User: Which surface of the target does this minibinder cover? The target is a secretion system C-terminal sorting domain-containing protein from Croceibacter.

Target: MKKYLLILLVFAAFQISAQTTYTIQWNTSVGDNASLTVELGDTVEWDWNGGFHDVVSDAGSQQSFQSQQTSDSDFVFSVLFDELGTNDYRCTIHPSSMNGTITVVETLSTQDKFRLNLNSYPNPVQDELTITSLLKISKIEVFSMLGKKVLTTQAGSVNMTNIKMGGLQNGLYFVNVTSESGETSVLRVMKK

Starting binder: MSEETREMIRSVIREKRLYLEAGQPEEALEYLREKREEFARNGAEAQYNTLYENVRKRVRRQQ

Backbone model:
């Protein structure tokens, strides 16, 4: 009885910190905003959503990986990371507009999982900003450079959402993102 | 994937790394082969295949 109770408490604590799969929407809008920091044993998936691409690790990467080249919008390429360190990678067809780094570490706090794996694109943005997050998003607030809140959106417990920026004046904005568990982090976005 | 399966995968990865760090690459592969059924029982065949191939490639480069 006491043994099982301790096991349950330990498993409950680890469930909060555990994440199995990170998804990157793989298209030319990502630019260099396709970087993640993951824990040892985590999986990253690249999900094609338009265009002819591949995913290829650079020569200096800790792990070697290479997808097929395809334009199949349903194609997913998946890599499990089992070594610590950095993995620069790119699409070999669009290397300047589709690249990133996967950094593998032993452990991450929940705040670091949120901060280091929060991305937005395109940057600059004209109409619609895509925000991607490892943790479920609860709220997004957009501030002008002068500190005025110009947009607030409640997200419905999602890892990806879109913000309509088309009505905003051109310039720099700060996008504050709050997770469902209360972590916060700020992205800088250029509206054009 | 369950929390228990995630911890099993990490544990296997850490043990495999100990074999590789000790200069025992064939023992790392043997250890992984012994874990195949446990991955299968937990529905983690895709993770096993990726992990095994990662290590096999590294061992081949050293030959």
């Amino acid at each position: 009885m006491k043994k099982y109770l301790l096991i349950l408490l330990v498993f409950a604590a680890f469930q909060i910190s555990a994440q199995t799969t990170y998804t990157i929407q793989w298209n030319t809008s990502v630019g260099d905003n396709a970087s993640l920091t993951v824990e040892l044993g985590d999986t990253v998936e690249w999900d094609w959503n338009g265009g002819f691409h591949d995913v290829v690790s650079d020569a200096g990467s800790q792990q070697s990986f290479q997808s097929q080249q395809t334009s199949d919008s349903d194609f997913v390429f998946s890599v499990l990371f089992d070594e610590l360190g950095t993995n620069d990678y790119r699409c070999t067809i669009h290397p300047s507009s589709m690249n990133g780094t996967i950094t593998v570490v032993e452990t991450l706090s929940t705040q670091d999982k949120f901060r280091l794996n929060l991305n937005s694109y395109p940057n600059p943005v004209q109409d619609e900003l895509t925000i991607t997050s490892l943790l479920k998003i609860s709220k997004i607030e957009v501030f002008s450079m002068l500190g005025k809140k110009v947009l607030t959106t409640q997200a419905g417990s999602v890892n990806m959402t879109n913000i309509k920026m088309g009505g905003l004046q051109n310039g720099l904005y700060f996008v504050n993102v709050t997770s469902e568990s209360g972590e916060t982090s700020v992205l800088r976005v250029m509206k054009k | 994937m369950s929390e228990e399966t995630r911890e099993m995968i990490r544990s296997v990865i850490r043990e495999k790394r100990l074999y590789l760090e000790a200069g025992q690459p064939e023992e790392a592969l043997e250890y992984l082969r012994e874990k195949r059924e446990e991955f299968a029982r937990n529905g983690a065949e895709a993770q096993y295949n990726t992990l095994y191939e990662n290590v096999r490639k590294r061992v081949r480069r050293q030959q």

Expert: It covers an acidic patch of strands and loops, including the target's Glu39, Asp42, Asp82, Glu83 and Glu106, interspersed with Leu40, Leu80 and Leu84. The binder meets it with helices 1 and 3. All structures and outcomes here come from computer prediction, not laboratory measurement.

User: Could you tell me whether leucine in place of the binder's Arg17 improves affinity?

Expert: No, predicted affinity drops. Arg17, on helix 1, rests against the target's Leu40 and Leu84, whereas leucine only grazes Asp82 and Glu83. The binder shifts, losing salt bridges from its Lys16 to Glu83 and its Arg58 to Asp82. Arginine's long reach may help seat the helix.

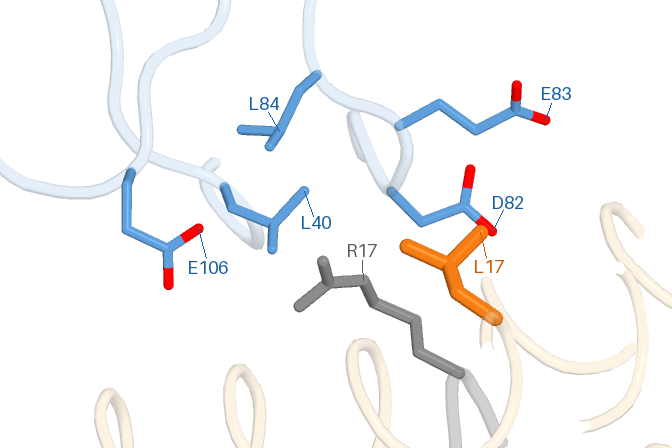
Leucine in place of Arg17, with the old side chain gray, the new one orange, and target residues including Leu40 and Leu84 blue. Only one of the repeated predictions is pictured each time, with dashes for its possible hydrogen bonds; the text counts only contacts that most of the models share.

User: What happens to binding with valine in place of Asn54?

Expert: Binding probably deteriorates sharply. Asn54, on helix 3, hydrogen-bonds to the target's Asp82 and the backbone of Leu80. Valine's side chain can make neither bond, which may be why no reliable pose emerges.

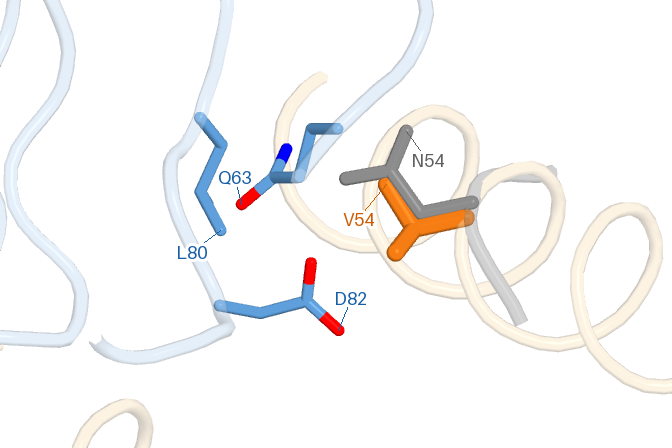
Valine in place of Asn54, overlaid on the earlier pose near the target's Leu80 and Asp82.

User: Is serine in place of Leu51 likely to hurt the interaction?

Expert: Yes, it likely hurts a great deal. Leu51, on helix 3, lies against the target's Asp82, and with serine the binder's placement is uncertain. A small polar side chain presumably cannot supply the same packing.

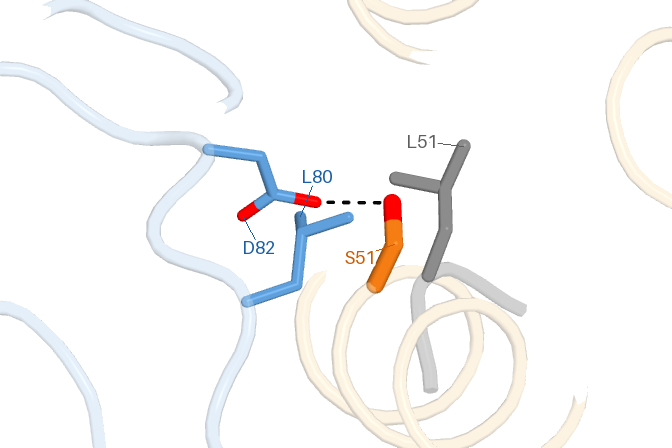
Serine in place of Leu51, near the target's Leu80 and Asp82.

User: Is histidine in place of Arg58 bad news for binding?

Expert: Yes, the prediction is bad news. Arg58, on helix 3, forms salt bridges with the target's Asp82 and Glu83. Histidine is shorter and mostly neutral, so it probably cannot replace them, and no dependable pose is found.

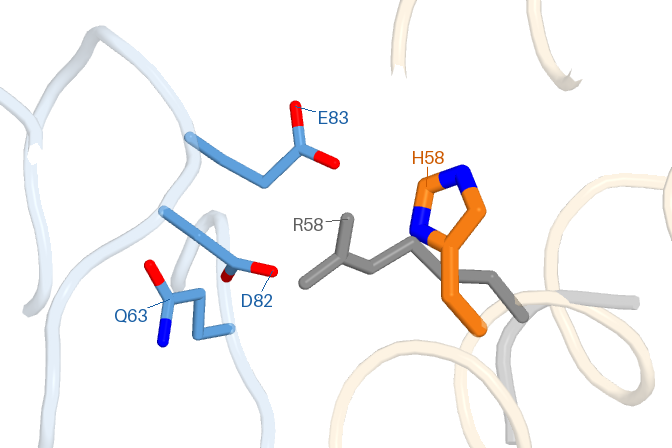
Histidine in place of Arg58, near the target's Asp82 and Glu83.

User: Consider phenylalanine in place of Arg17. Does it raise, lower or preserve binding?

Expert: It lowers predicted binding and leaves the pose in doubt. Like leucine, phenylalanine fails to stand in for arginine beside the target's Leu40 and Leu84. With acidic residues close by, hydrophobicity alone seems insufficient.

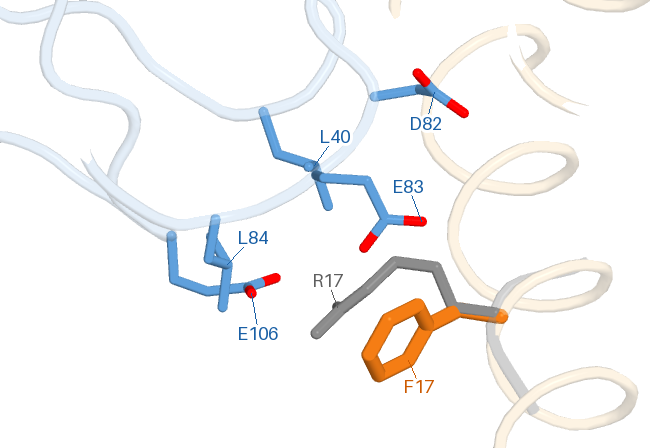
Phenylalanine in place of Arg17, overlaid on the earlier pose near the target's Leu40 and Leu84.

User: How does a trial with histidine in place of Ile13, lysine in place of Arg17 and leucine in place of Arg58 look?

Expert: Very poor: modelled binding falls steeply, with no trustworthy pose. Ile13, on helix 1, normally nestles against the target's Leu40 and Asp82, and histidine makes that spot more polar. Lysine keeps the charge at 17, but leucine removes it at 58. The blame cannot be pinned on one mutation.

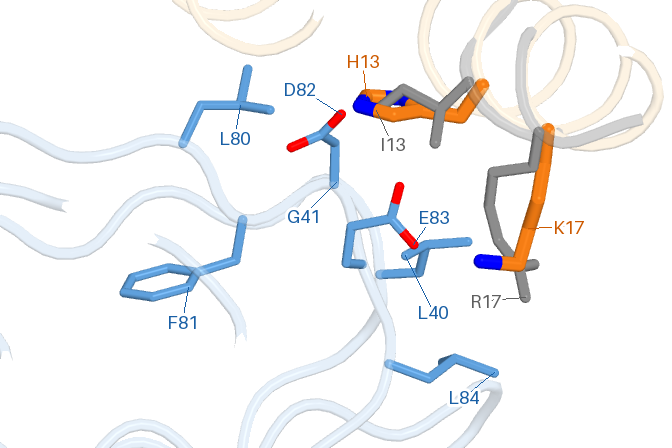
Lysine in place of Arg17 and histidine in place of Ile13, overlaid on the earlier pose near the target's Leu40, Asp82 and Leu84.

User: Does tyrosine in place of Arg10 improve affinity?

Expert: No, computed affinity drops a long way. Arg10, on helix 1, pairs with the target's Glu39 and Asp42 and hydrogen-bonds to the backbone of Leu40. Tyrosine cannot form salt bridges, a plausible reason that the binder finds no convincing position.

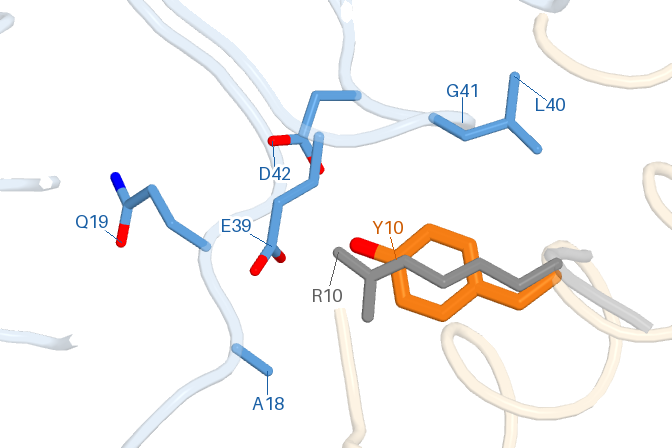
Tyrosine in place of Arg10, overlaid on the earlier pose near the target's Glu39, Leu40 and Asp42.

User: What happens with leucine in place of Arg6, asparagine in place of Arg10 and leucine in place of Ile13?

Expert: Binding probably deteriorates severely, and the pose is unresolved. Arg6, on helix 1, normally touches the target's Thr20, hydrogen-bonds to the backbone of Gln19 and pairs with Asp42. Removing both arginines takes away Asp42's charged partners, though the reshaped side chain at 13 may also contribute.

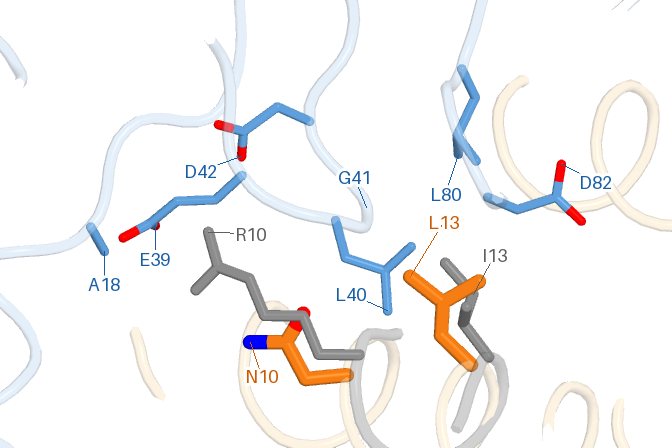
Leucine in place of Ile13 and asparagine in place of Arg10, overlaid on the earlier pose near the target's Glu39, Leu40 and Asp42.

User: Is leucine in place of Arg10 likely to hurt on its own?

Expert: Yes, it likely hurts, again with no reliable pose. Leucine suits a helix but offers the target neither charge nor a side-chain hydrogen bond. Every replacement so far suggests that this position needs arginine's chemistry.

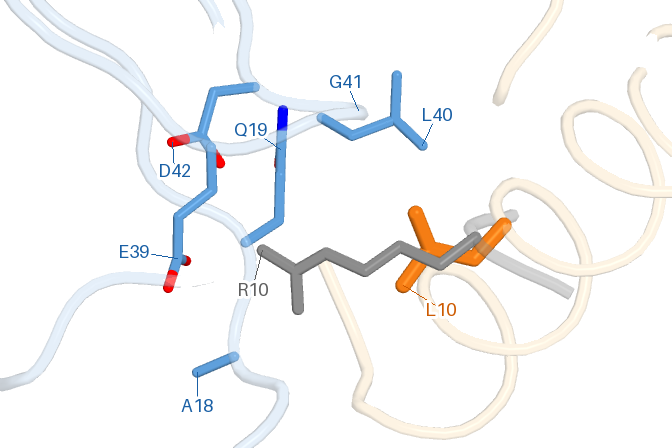
Leucine in place of Arg10, near the target's Glu39, Leu40 and Asp42.

User: Is arginine in place of Asn54 bad news?

Expert: It is predicted to be neither good nor bad. Arginine keeps the hydrogen bond to the target's Leu80 backbone and forms a salt bridge with Asp82. However, the binder's Lys16 loses its bonds to Glu83 and the Asp82 backbone, and Arg58 loses its bridge to Asp82. Gains and losses may cancel, and the starting design remains the running best.

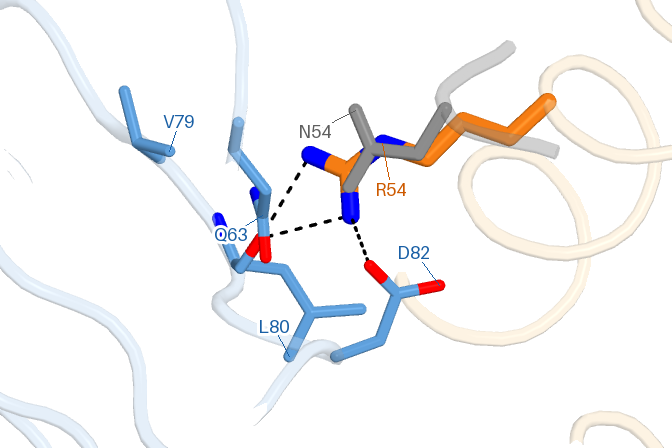
Arginine in place of Asn54, near the target's Leu80 and Asp82.

User: Consider alanine in place of Glu3. Does it raise, lower or preserve binding?

Expert: It raises predicted binding, and this becomes the running best. Glu3, on helix 1, only brushes the target's Phe11, and alanine makes no lasting contact. Elsewhere, the binder's Arg10 trades its salt bridges with Glu39 and Asp42 for a bridge and a backbone hydrogen bond with Glu106, while Arg17 gains contact with Glu83. Local contacts don't explain the gain, though shedding negative charge may suit an acidic target.

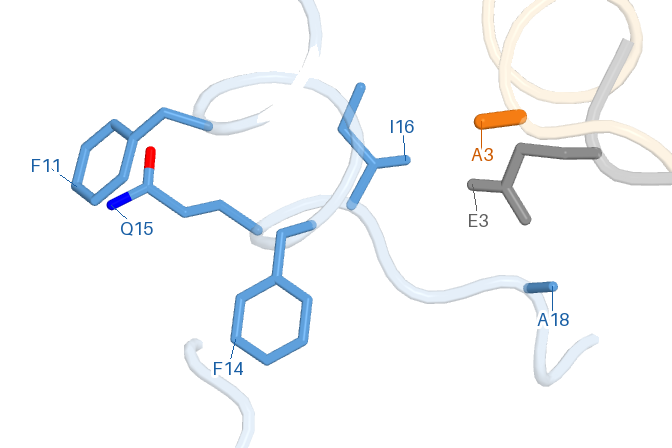
Alanine in place of Glu3, with the target's Phe11 and Phe14.

User: How does adding leucine in place of Glu45, alanine in place of Thr50 and isoleucine in place of Leu51 look?

Expert: Promising: modelled binding improves, and all three join Ala3 in the running best. On helix 3, position 45 has no stable target contact either way, and Ala50 touches the target's Leu80 as threonine does. Ile51 packs against Leu80, where leucine meets Asp82. The binder's Asn54 gains packing with Asp82, while Arg58 loses it with Glu83. A better hydrophobic fit around Leu80 is plausible, but no mutation is isolated.

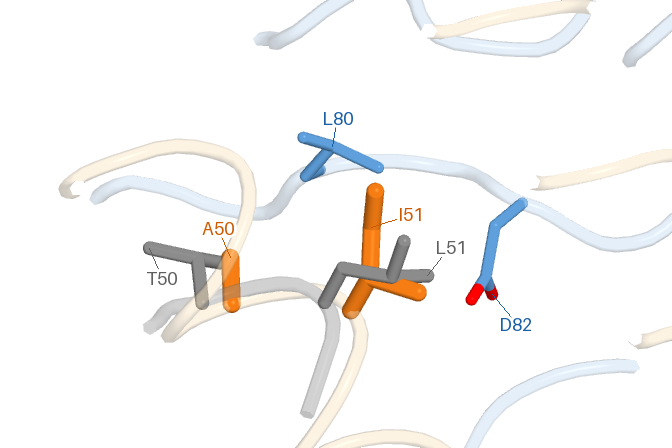
Isoleucine in place of Leu51 and alanine in place of Thr50, near the target's Leu80 and Asp82.

User: Does histidine in place of Asn54 improve affinity?

Expert: No, expected affinity falls far below the running best, with no credible pose. Histidine can hydrogen-bond, but its rigid ring may be unable to engage both the target's Leu80 backbone and Asp82, as asparagine and flexible arginine do.

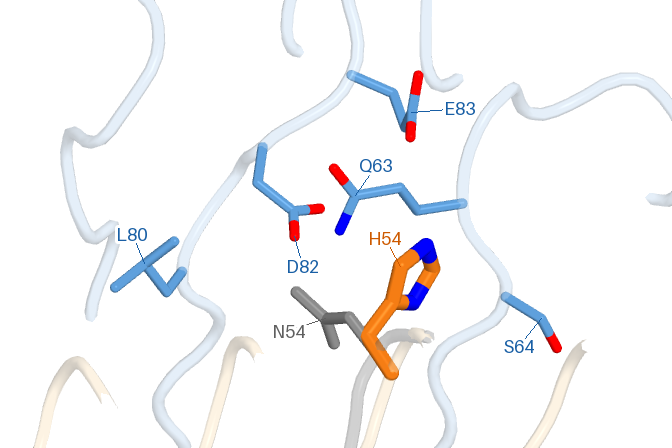
Histidine in place of Asn54, overlaid on the earlier pose near the target's Leu80 and Asp82.

User: What happens with alanine in place of Arg6, arginine in place of Glu34 and isoleucine in place of Val59?

Expert: Binding probably deteriorates. In the running best, Arg6 bridges to the target's Glu39 and Asp42, whereas alanine merely touches Ala18 and Gln19. The binder's Arg10 swaps its Glu106 salt bridge for one with Glu39. Positions 34, on helix 2, and 59, on helix 3, make no persistent target contact before or after, so losing Arg6 is the likeliest cause, though unproven.

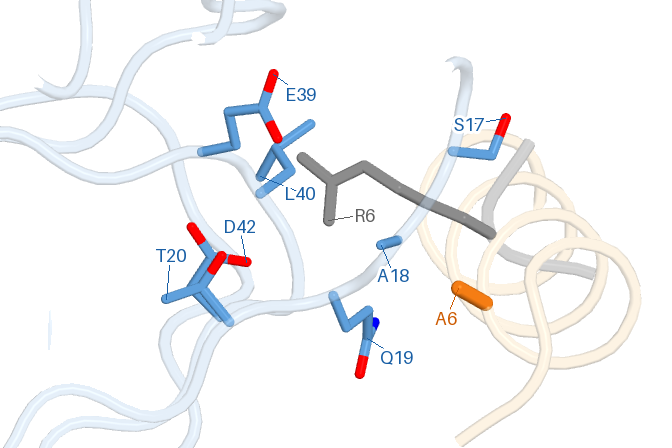
Alanine in place of Arg6, near the target's Ala18, Gln19, Glu39 and Asp42.

User: Is isoleucine in place of Ala50 likely to hurt?

Expert: Yes, it likely hurts badly. Isoleucine still touches the target's Leu80, but the binder's Asn54 and Lys57 lose their hydrogen bonds to the backbones of Leu80 and Ser64, respectively. Arg17 also loses packing with Glu83, though Arg14 gains some with Glu106. Being larger than alanine or threonine, isoleucine may wedge helix 3 away.

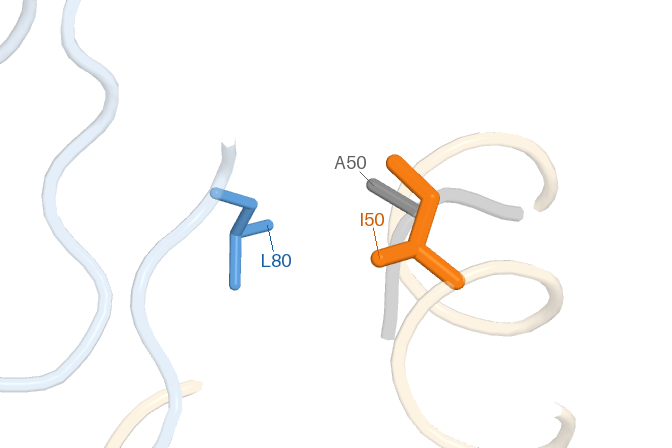
Isoleucine in place of Ala50, beside the target's Leu80.

User: Which design is best overall, and what does this target want?

Expert: The design carrying Ala3, Leu45, Ala50 and Ile51 is best, with a confidently modelled interface and far better predicted binding than the start.

Final binder: MSAETREMIRSVIREKRLYLEAGQPEEALEYLREKREEFARNGALAQYNAIYENVRKRVRRQQ

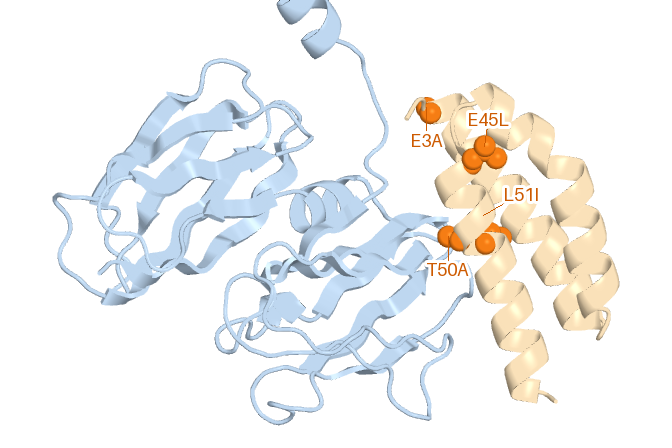
The whole final complex, with the target pale blue, the binder pale orange and side chains that differ from the start as orange spheres.

The predictions favor long, positive side chains along binder helix 1: Arg6 for the target's Glu39 and Asp42, Arg10 and Arg14 for Glu106, Lys16 for Asp82 and Glu83, and Arg17 for Glu83 and the nearby leucines. Ile13 packs against the target's Leu40, although it, Arg14 and Lys16 are never varied alone.

On helix 3, they favor a small residue at 50 and a hydrophobic one at 51, both against the target's Leu80. Position 54 needs a donor that engages that residue's backbone and Asp82, such as asparagine or arginine. Away from the main contacts, alanine is preferred to glutamate at 3.

They argue against uncharged replacements for Arg10 or Arg17, histidine at 58, valine or histidine at 54, serine at 51 and extra bulk at 50.